The target is a DUF1330 domain-containing protein from Pseudomonadota: MVSAARIDAVPVCCIFDKGATSVNGPEVLVVVEVLEVRDQAAFDAYRAEARQQSSARGGMTLARESATFEGDAFGDLMVQRWPSEAIFRSWQESDEYRPLLERRRKAADLRLAVLPLS

The starting design was a 69-residue minibinder: SRKIPLSRRERRRYRAFMRFLDRAIERRRRALRESADGGLSPEEREFHENALLGFELLRAVLERRYGGN

Computed backbone of the complex, before any changes:
């Protein structure tokens, strides 16, 4: 269960969600924006476990970047590649991920966008 | 496929993010150039190469979908 992203300003991920989403579409990029980290150790543990679960399903972390060198700060970013949106959403909705999602919510606020590669 | 128009507020944010991506890409390219002959372990090099690929792919997708804004 993915909670709604915070929308006090126009977050970068909100503009990425404009456009059609296809269940049988191509590979996708998943862009994760880290908005706030409340417990860094717990968040690091979450990310290690999430990486294991996502890798088992074909998810691949491509890039991470700390975003803050201008007045228009963006949160830290992570870019993942997935075989399809359907596979990514199946993981997000899975019984395996559910307890990990609860741990994530305690540790940090994230925002996600799914972008078809083609 | 048609490019997706953005509102004025969204366009400002989009342009700022594209500038950030350009800087992230250049940072990764520089790291790889400056360490070409042994400044990085194989694991560190792979990390930079994957990050560069990821940001270049993201930039290309965004330009295809939202270019012209």
């Amino acid at each position: 269960m993915v909670s709604a992203a915070r929308i006090d300003a126009v977050p970068v991920c909100c503009i990425f969600d404009k456009g059609a989403t296809s269940v049988n579409g191509p590979e996708v990029l998943v862009v994760v924006e880290v908005l706030e980290v409340r417990d860094q150790a717990a968040f690091d543990a979450y990310r290690a476990e999430a990486r294991q679960q996502s890798s088992a399903r074909g998810g691949m972390t491509l890039a991470r970047e700390s975003a803050t060198f201008e007045g228009d700060a963006f949160g830290d970013l992570m870019v993942q590649r997935w075989p399809s949106e359907a596979i990514f959403r199946s993981w997000q909705e899975s019984d395996e991920y559910r307890p990990l999602l609860e741990r994530r919510r305690k540790a940090a606020d994230l925002r996600l966008a799914v972008l078809p590669l083609s | 496929s048609r490019k997706i128009p953005l509102s004025r507020r969204e366009r400002r944010r989009y342009r700022a993010f594209m500038r950030f991506l350009d800087r992230a890409i250049e940072r990764r390219r520089r790291a790889l150039r400056e360490s070409a002959d042994g400044g990085l372990s194989p694991e560190e090099r792979e990390f930079h190469e994957n990050a560069l690929l990821g940001f270049e792919l993201l930039r290309a997708v965004l330009e295809r979908r939202y270019g012209g804004n």

The site combined a target helix bearing Val12, Ile15 and Phe16 with strands and loops presenting Leu29, Val31, Phe74, Leu77 and Leu115. Acidic Glu65 and Glu70 lay along its edge. The binder covered this largely hydrophobic surface with two helices. All structures and binding changes described here were computed, and none was checked by measurement.

## Mutant 1: Arg13→Ala

Arg13, in the binder's first helix, hydrogen-bonded to the backbone of target Val10 and rested against Phe74. With alanine there, predicted binding went down. Ala13 only grazed the target's Val10, Ile15 and Phe74, probably too short to fill the space. Arg13 stayed.

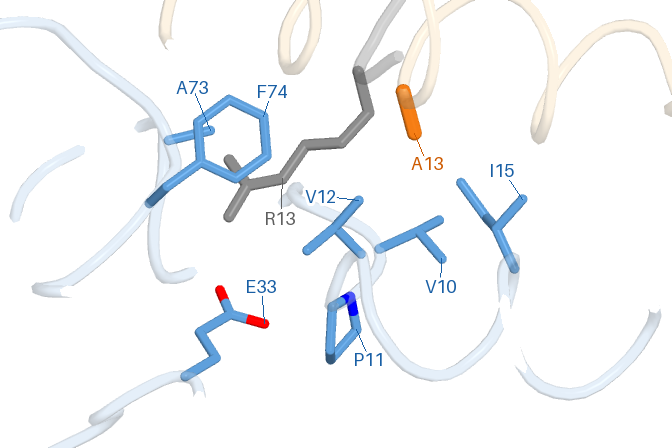
Arg13→Ala near target Val10, Ile15 and Phe74, with the old side chain gray, the new one orange and target residues blue. Dashes in these pictures mark polar contacts in a single prediction; some don't hold up in repeat predictions, and the text doesn't count them.

## Mutant 2: Ala24→Lys

Ala24, further along that helix, sat against target Glu65. Relative to the starting design, lysine strengthened the modelled association. It kept the packing and added a salt bridge to Glu65, which plausibly outweighed the loss of binder Arg23's bridge to target Glu70. This became the best design so far.

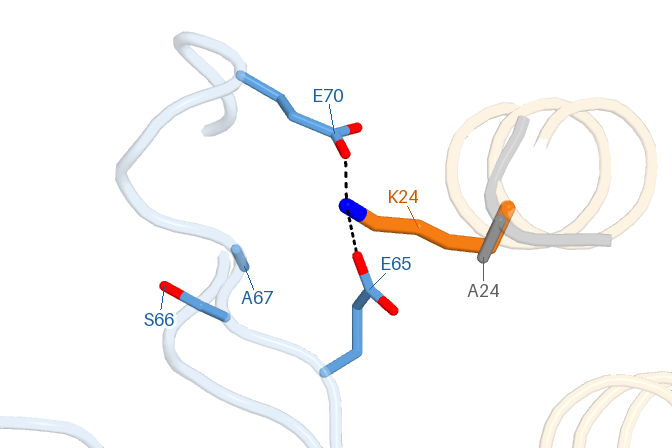
Ala24→Lys near target Glu65 and Glu70.

## Mutant 3: Arg13→Tyr

Binder Arg13 now touched target Ile15 and Phe74 and hydrogen-bonded to the backbone of Ala73. Tyrosine produced a large loss in predicted binding and was dropped. Yet it packed widely, against the target's Ile7, Val10, Pro11, Val12, Ile15 and Phe74, and hydrogen-bonded to the Val12 backbone. Those contacts do not explain the loss, though a rigid ring may fit less comfortably than a flexible chain.

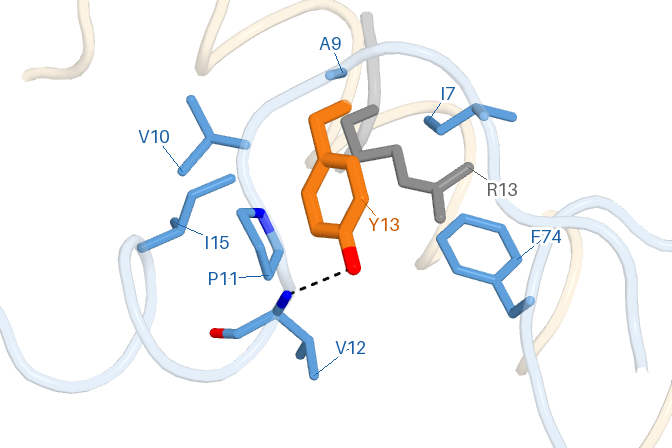
Arg13→Tyr among target Ile7, Val10, Val12, Ile15 and Phe74.

## Mutant 4: Phe17→Leu/Phe47→Arg

Phe17, in the binder's first helix, nestled among target Val12, Phe16, Phe74 and Leu77, while Phe47, in the second, only brushed target Arg64. The pair was expected to leave binding about as it was. Leu17 kept those neighbours except Leu77, and Arg47 found no lasting partner. Leucine apparently covered enough of the patch, but neither substitution was kept.

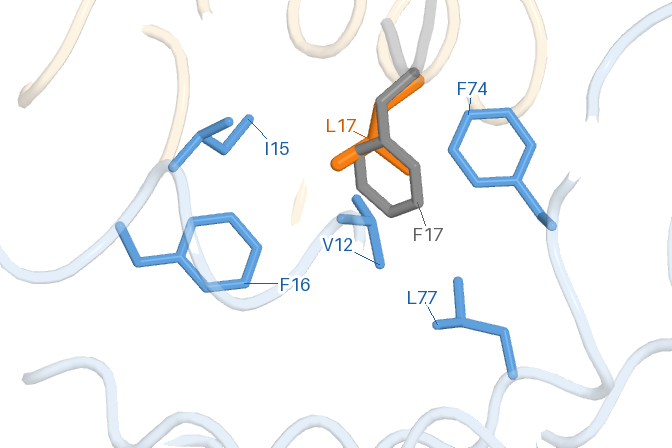
Phe17→Leu beside target Val12, Phe16, Phe74 and Leu77.

## Mutant 5: Phe17→Leu

Here binder Phe17 was replaced alone in the same hydrophobic cluster. The substitution neither clearly helped nor hurt computed binding. This time Leu17 packed only against target Phe74, so a shorter contact list need not mean a poorer prediction. Phe17 remained.

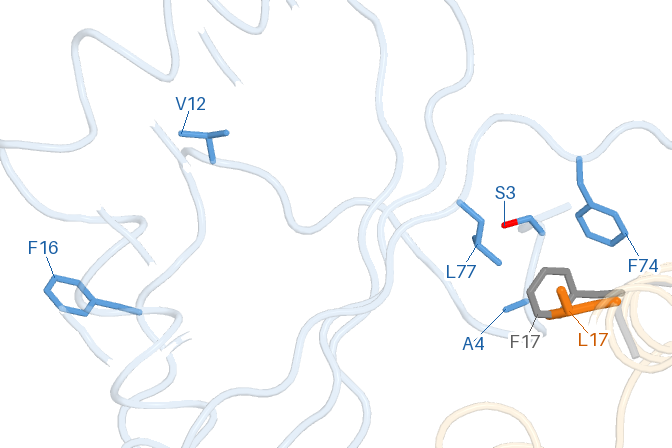
Phe17→Leu with target Val12, Phe16, Phe74 and Leu77.

## Mutant 6: Arg65→Tyr

Arg65, late in the binder's second helix, lightly touched target Leu115 and Pro116. The prediction for tyrosine was weaker binding. The ring did settle against Pro116, so the contacts offer no clear reason, though a flexible, charged side chain may suit this edge better. Arg65 was retained.

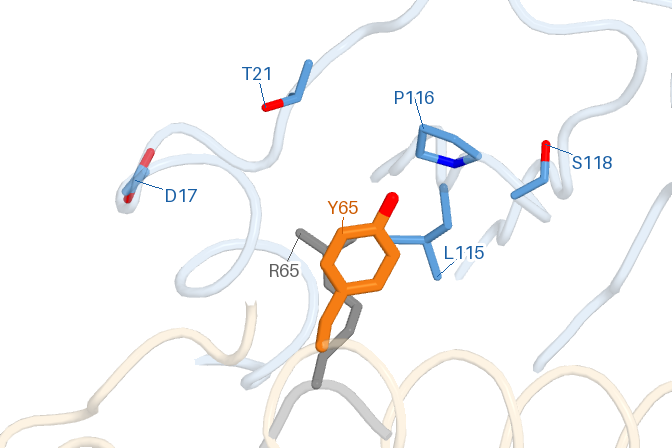
Arg65→Tyr near target Leu115 and Pro116.

## Mutant 7: Leu58→Arg

Leu58, midway along the binder's second helix, lay on the target's strand residues Leu29 and Val31. With arginine in its place, predicted binding fell sharply. The complex could not be modelled reliably, leaving the new contacts unknown. Burying a charge against hydrophobic side chains is a likely cause, and Leu58 stayed.

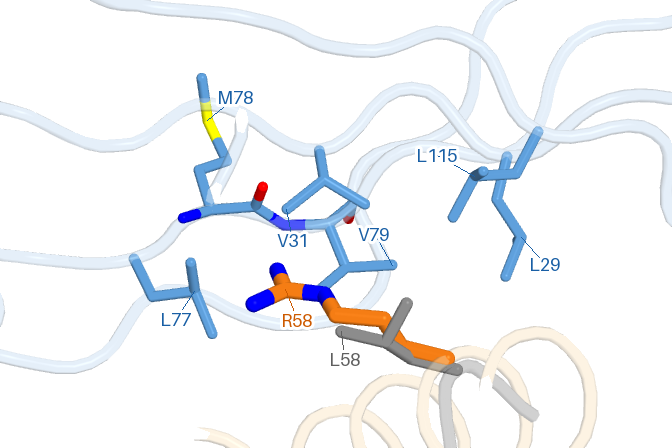
Leu58→Arg laid onto the earlier design's pose, near target Leu29 and Val31.

## Mutant 8: Arg28→His

Arg28, in the binder's first helix, formed a salt bridge with target Glu65. Compared with the best design so far, histidine strengthened the predicted association. His28 hydrogen-bonded to Glu65 instead, while binder Lys24 gained packing on target Leu77 and binder Phe47 on target Arg64. With Lys24 already supplying a charge, a compact polar neighbour may have fitted better. His28 was carried forward.

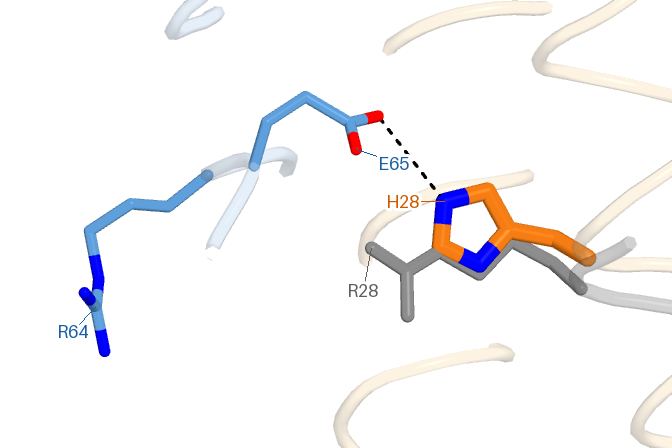
Arg28→His beside target Arg64 and Glu65.

## Mutant 9: Phe17→Tyr/Arg64→His

Binder Phe17 occupied its hydrophobic cluster, and binder Arg64, in the second helix, hydrogen-bonded to the backbone of target Pro116 and Leu117 and touched Ser118. Together the substitutions produced a large loss in modelled binding and were discarded. Tyr17 retained only target Phe74, and His64 made no persistent contact. A hydroxyl in a greasy pocket or the lost hydrogen bonds could each be responsible.

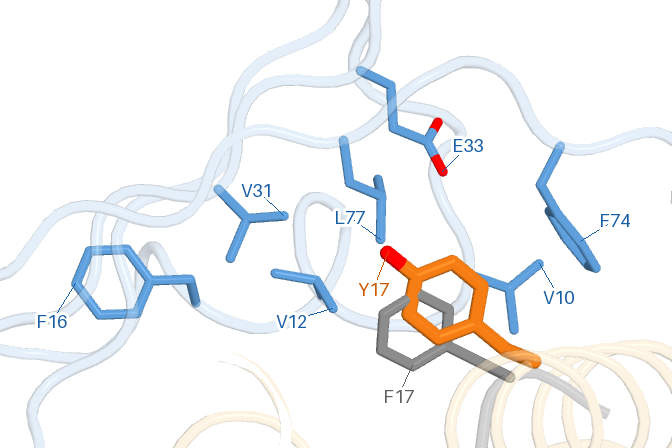
Phe17→Tyr near target Val12, Phe16, Phe74 and Leu77.

## Mutant 10: Phe47→Leu

Binder Phe47 now leaned on target Arg64. Leucine was expected to weaken binding, so it was not kept. Leu47 lost steady contact, and nearby binder Ala51 lost its packing on target Ala63 and its backbone hydrogen bond to target Leu62. In this design, the ring may have helped seat that end of the helix.

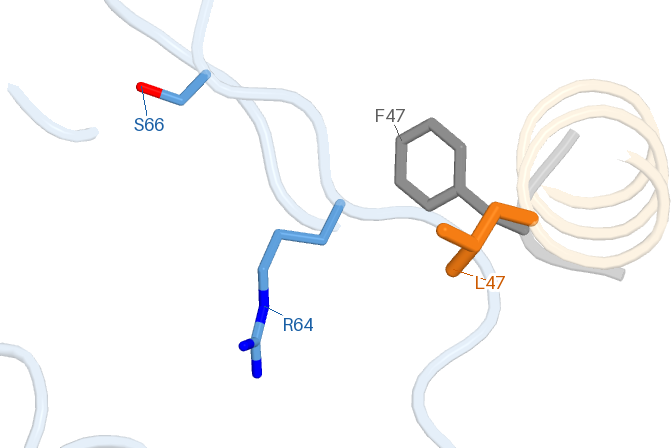
Phe47→Leu near target Arg64 and Ser66.

## Mutant 11: Leu57→Val

Leu57, in the binder's second helix, packed against target Leu29. Valine hurt computed binding badly. It still reached Leu29, but binder Asn50 and Ala51 lost their hold on target Leu62 and Ala63, including the backbone hydrogen bond. Shorter, branched near the backbone and less suited to helices, valine may have changed how the helix sat. Leu57 stayed.

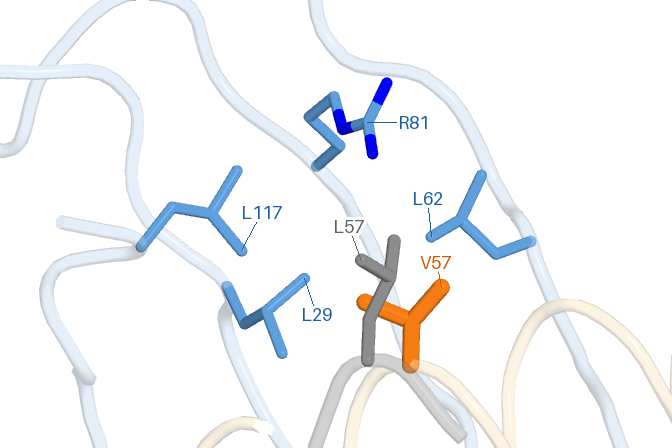
Leu57→Val near target Leu29, Leu62 and Leu117.

## Mutant 12: Leu62→Arg

The binder's own Leu62, in the second helix, rested on target Phe16. The forecast for arginine was weaker binding. It left Phe16 for a salt bridge with target Asp8, the binder shifted, and binder Arg23 lost its bridge to target Asp72. The new charge pair apparently did not repay the disturbance, and leucine was retained.

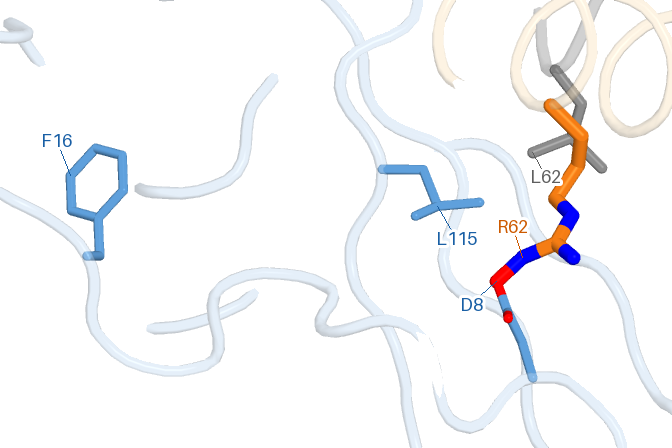
Leu62→Arg with target Asp8, Phe16 and Leu115.

## Mutant 13: Ile4→Arg/Phe17→Leu

Ile4, in the binder's opening loop, just brushed target Gly19, while binder Phe17 lay among target Val12, Phe16, Phe74 and Leu77. With both replaced, predicted binding went down. Arg4 merely grazed target Cys14, Leu17 held only Phe74, and binder Lys24 and Phe55 lost target Leu77. Leu17 had been tolerated before, but that was without His28, so the blame cannot be pinned on Arg4. Neither was kept.

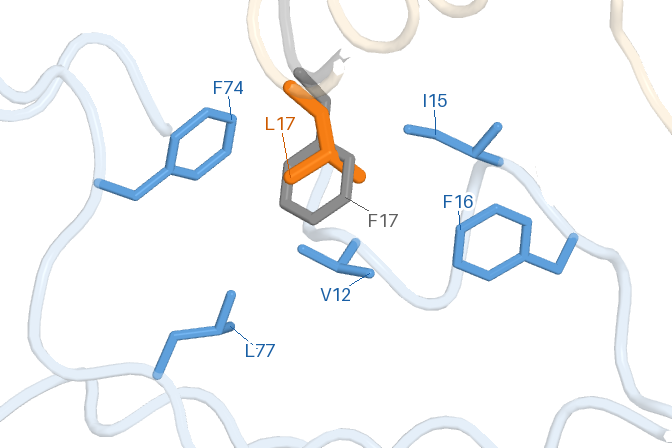
Phe17→Leu among target Val12, Phe16, Phe74 and Leu77.

## Mutant 14: Leu6→Ile

Leu6, in the same binder loop, touched target Ile15. Relative to the best design so far, isoleucine left the modelled association essentially unchanged. Ile6 had no stable contact, suggesting that this peripheral packing contributed little. Leu6 remained.

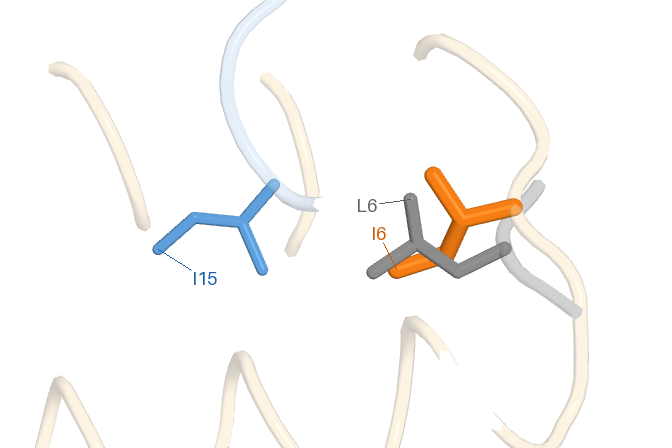
Leu6→Ile near target Ile15.

## Mutant 15: Ala16→Lys/Lys24→Arg

In the binder's first helix, Ala16 sat against target Phe74, while Lys24 packed on target Glu65, Phe69 and Leu77 and paired its charge with Glu65. The two substitutions produced a steep loss in predicted binding and were dropped. Lys16 hardly touched Phe74. Arg24 kept the salt bridge but lost Phe69 and Leu77, and binder His28 lost its hydrogen bond. Either a charge beside Phe74 or crowding around Glu65 could account for this.

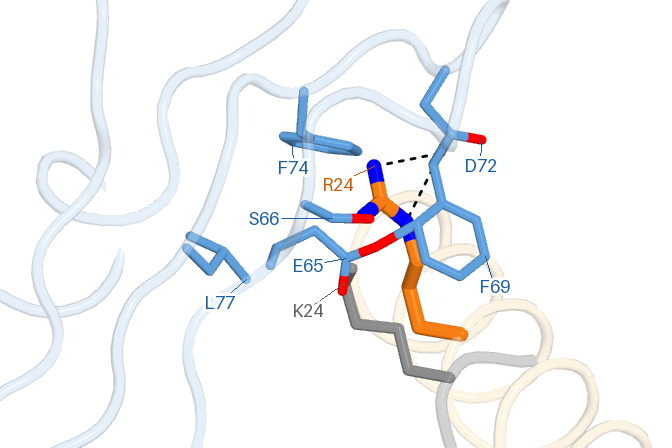
Lys24→Arg near target Glu65, Phe69 and Leu77.

## Mutant 16: Phe47→Gln/Ala51→Leu

Binder Phe47 lay against target Arg64, and binder Ala51 touched target Ala63 while hydrogen-bonding, backbone to backbone, with target Leu62. The pair was expected to weaken binding greatly. Gln47 found no regular partner, and Leu51 packed on target Ala63 and Arg64 but lost the hydrogen bond. Its bulk may have pushed the backbones apart, although replacing Phe47 alone had also broken that bond. Neither was adopted.

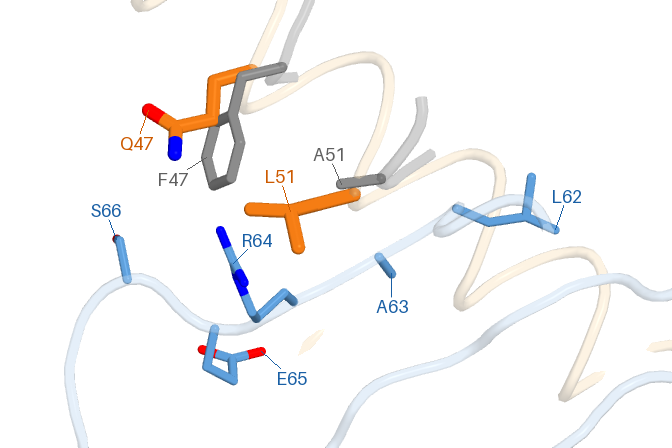
Phe47→Gln/Ala51→Leu along target Leu62, Ala63 and Arg64.

## Mutant 17: Val61→Tyr

Val61, in the binder's second helix, met target Leu115 and Leu117. Tyrosine hurt computed binding. It kept only Leu115, and the binder moved, breaking the salt bridge from its Arg23 to target Asp72. The ring was probably too large for this spot, and Val61 stayed.

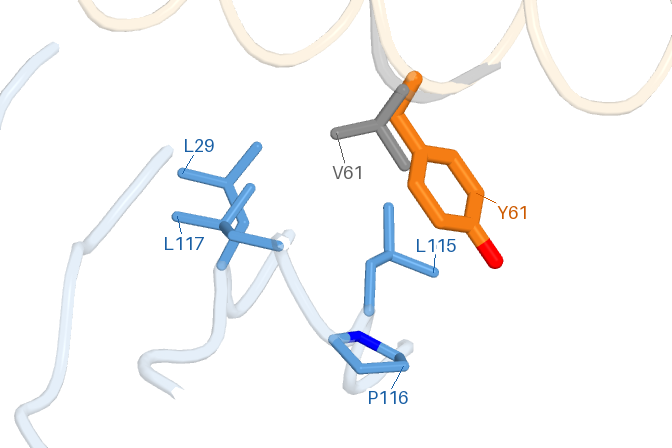
Val61→Tyr near target Leu115 and Leu117.

## Mutant 18: Arg13→Met/Phe55→Leu

Binder Arg13 hydrogen-bonded to the backbone of target Val10 and packed on Val10, Ile15 and Phe74. Phe55, in the binder's second helix, covered target Ala63, Glu65, Leu77 and Val79. The prediction for the pair was stronger binding, and both were kept.

Met13 packed on target Val10, Val12 and Ile15, while Leu55 retained Ala63 and Glu65. Binder Arg27 gained a salt bridge to target Glu70, and binder Leu57 reached target Leu117. Methionine offers reach and flexibility without charge, and the smaller Leu55 may have let the helices settle, but neither substitution was tested alone.

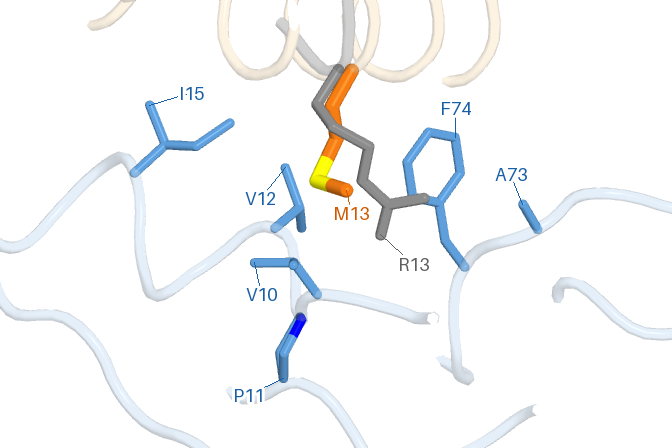
Arg13→Met near target Val10, Val12, Ile15 and Phe74.

## What this target wants

The best design overall was mutant 18, carrying Arg13→Met/Ala24→Lys/Arg28→His/Phe55→Leu. It was predicted to bind far better than the starting design, with a confidently modelled interface.

Its sequence was: SRKIPLSRRERRMYRAFMRFLDRKIERHRRALRESADGGLSPEEREFHENALLGLELLRAVLERRYGGN

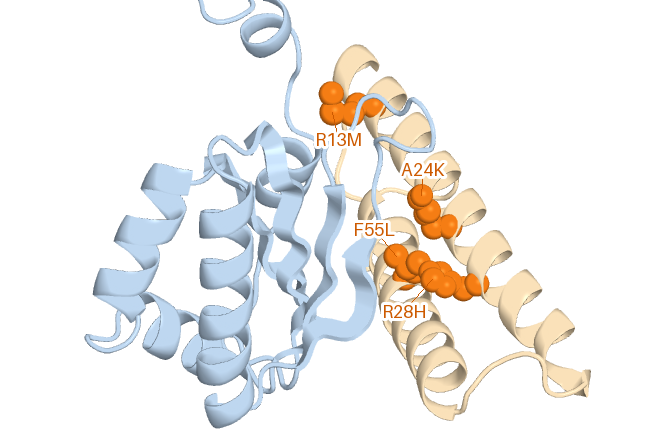
The final complex, with the target pale blue, the binder pale orange and side chains that differ from the start as orange spheres.

The predictions favored a closely fitted hydrophobic centre. On the binder's second helix, that meant Leu57 and Leu58 over the target's Leu29 and Val31, Val61 against its Leu115 and Leu117, and Leu62 on its Phe16. On the first helix, Ala16, Phe17 and Phe20 gathered around target Phe74, with leucine sometimes tolerated at 17. Binder position 13 did best with a long, flexible side chain, and methionine there succeeded in the models alongside Leu55.

At the target's acidic edge, the predictions favored binder Lys24 and His28 beside Glu65, with binder Arg23 and Arg27 pairing with Glu70. They also supported keeping binder Phe47 and a small Ala51, whose backbone hydrogen bond to target Leu62 vanished in several poorer mutants.

The substitutions to avoid, by these predictions, were arginine at binder positions 58 and 62, tyrosine at 13, 61 and 65, and shortening to alanine at 13 or valine at 57. Extra contacts or a new salt bridge were no guarantee of better predicted binding, especially when they displaced the packing already there.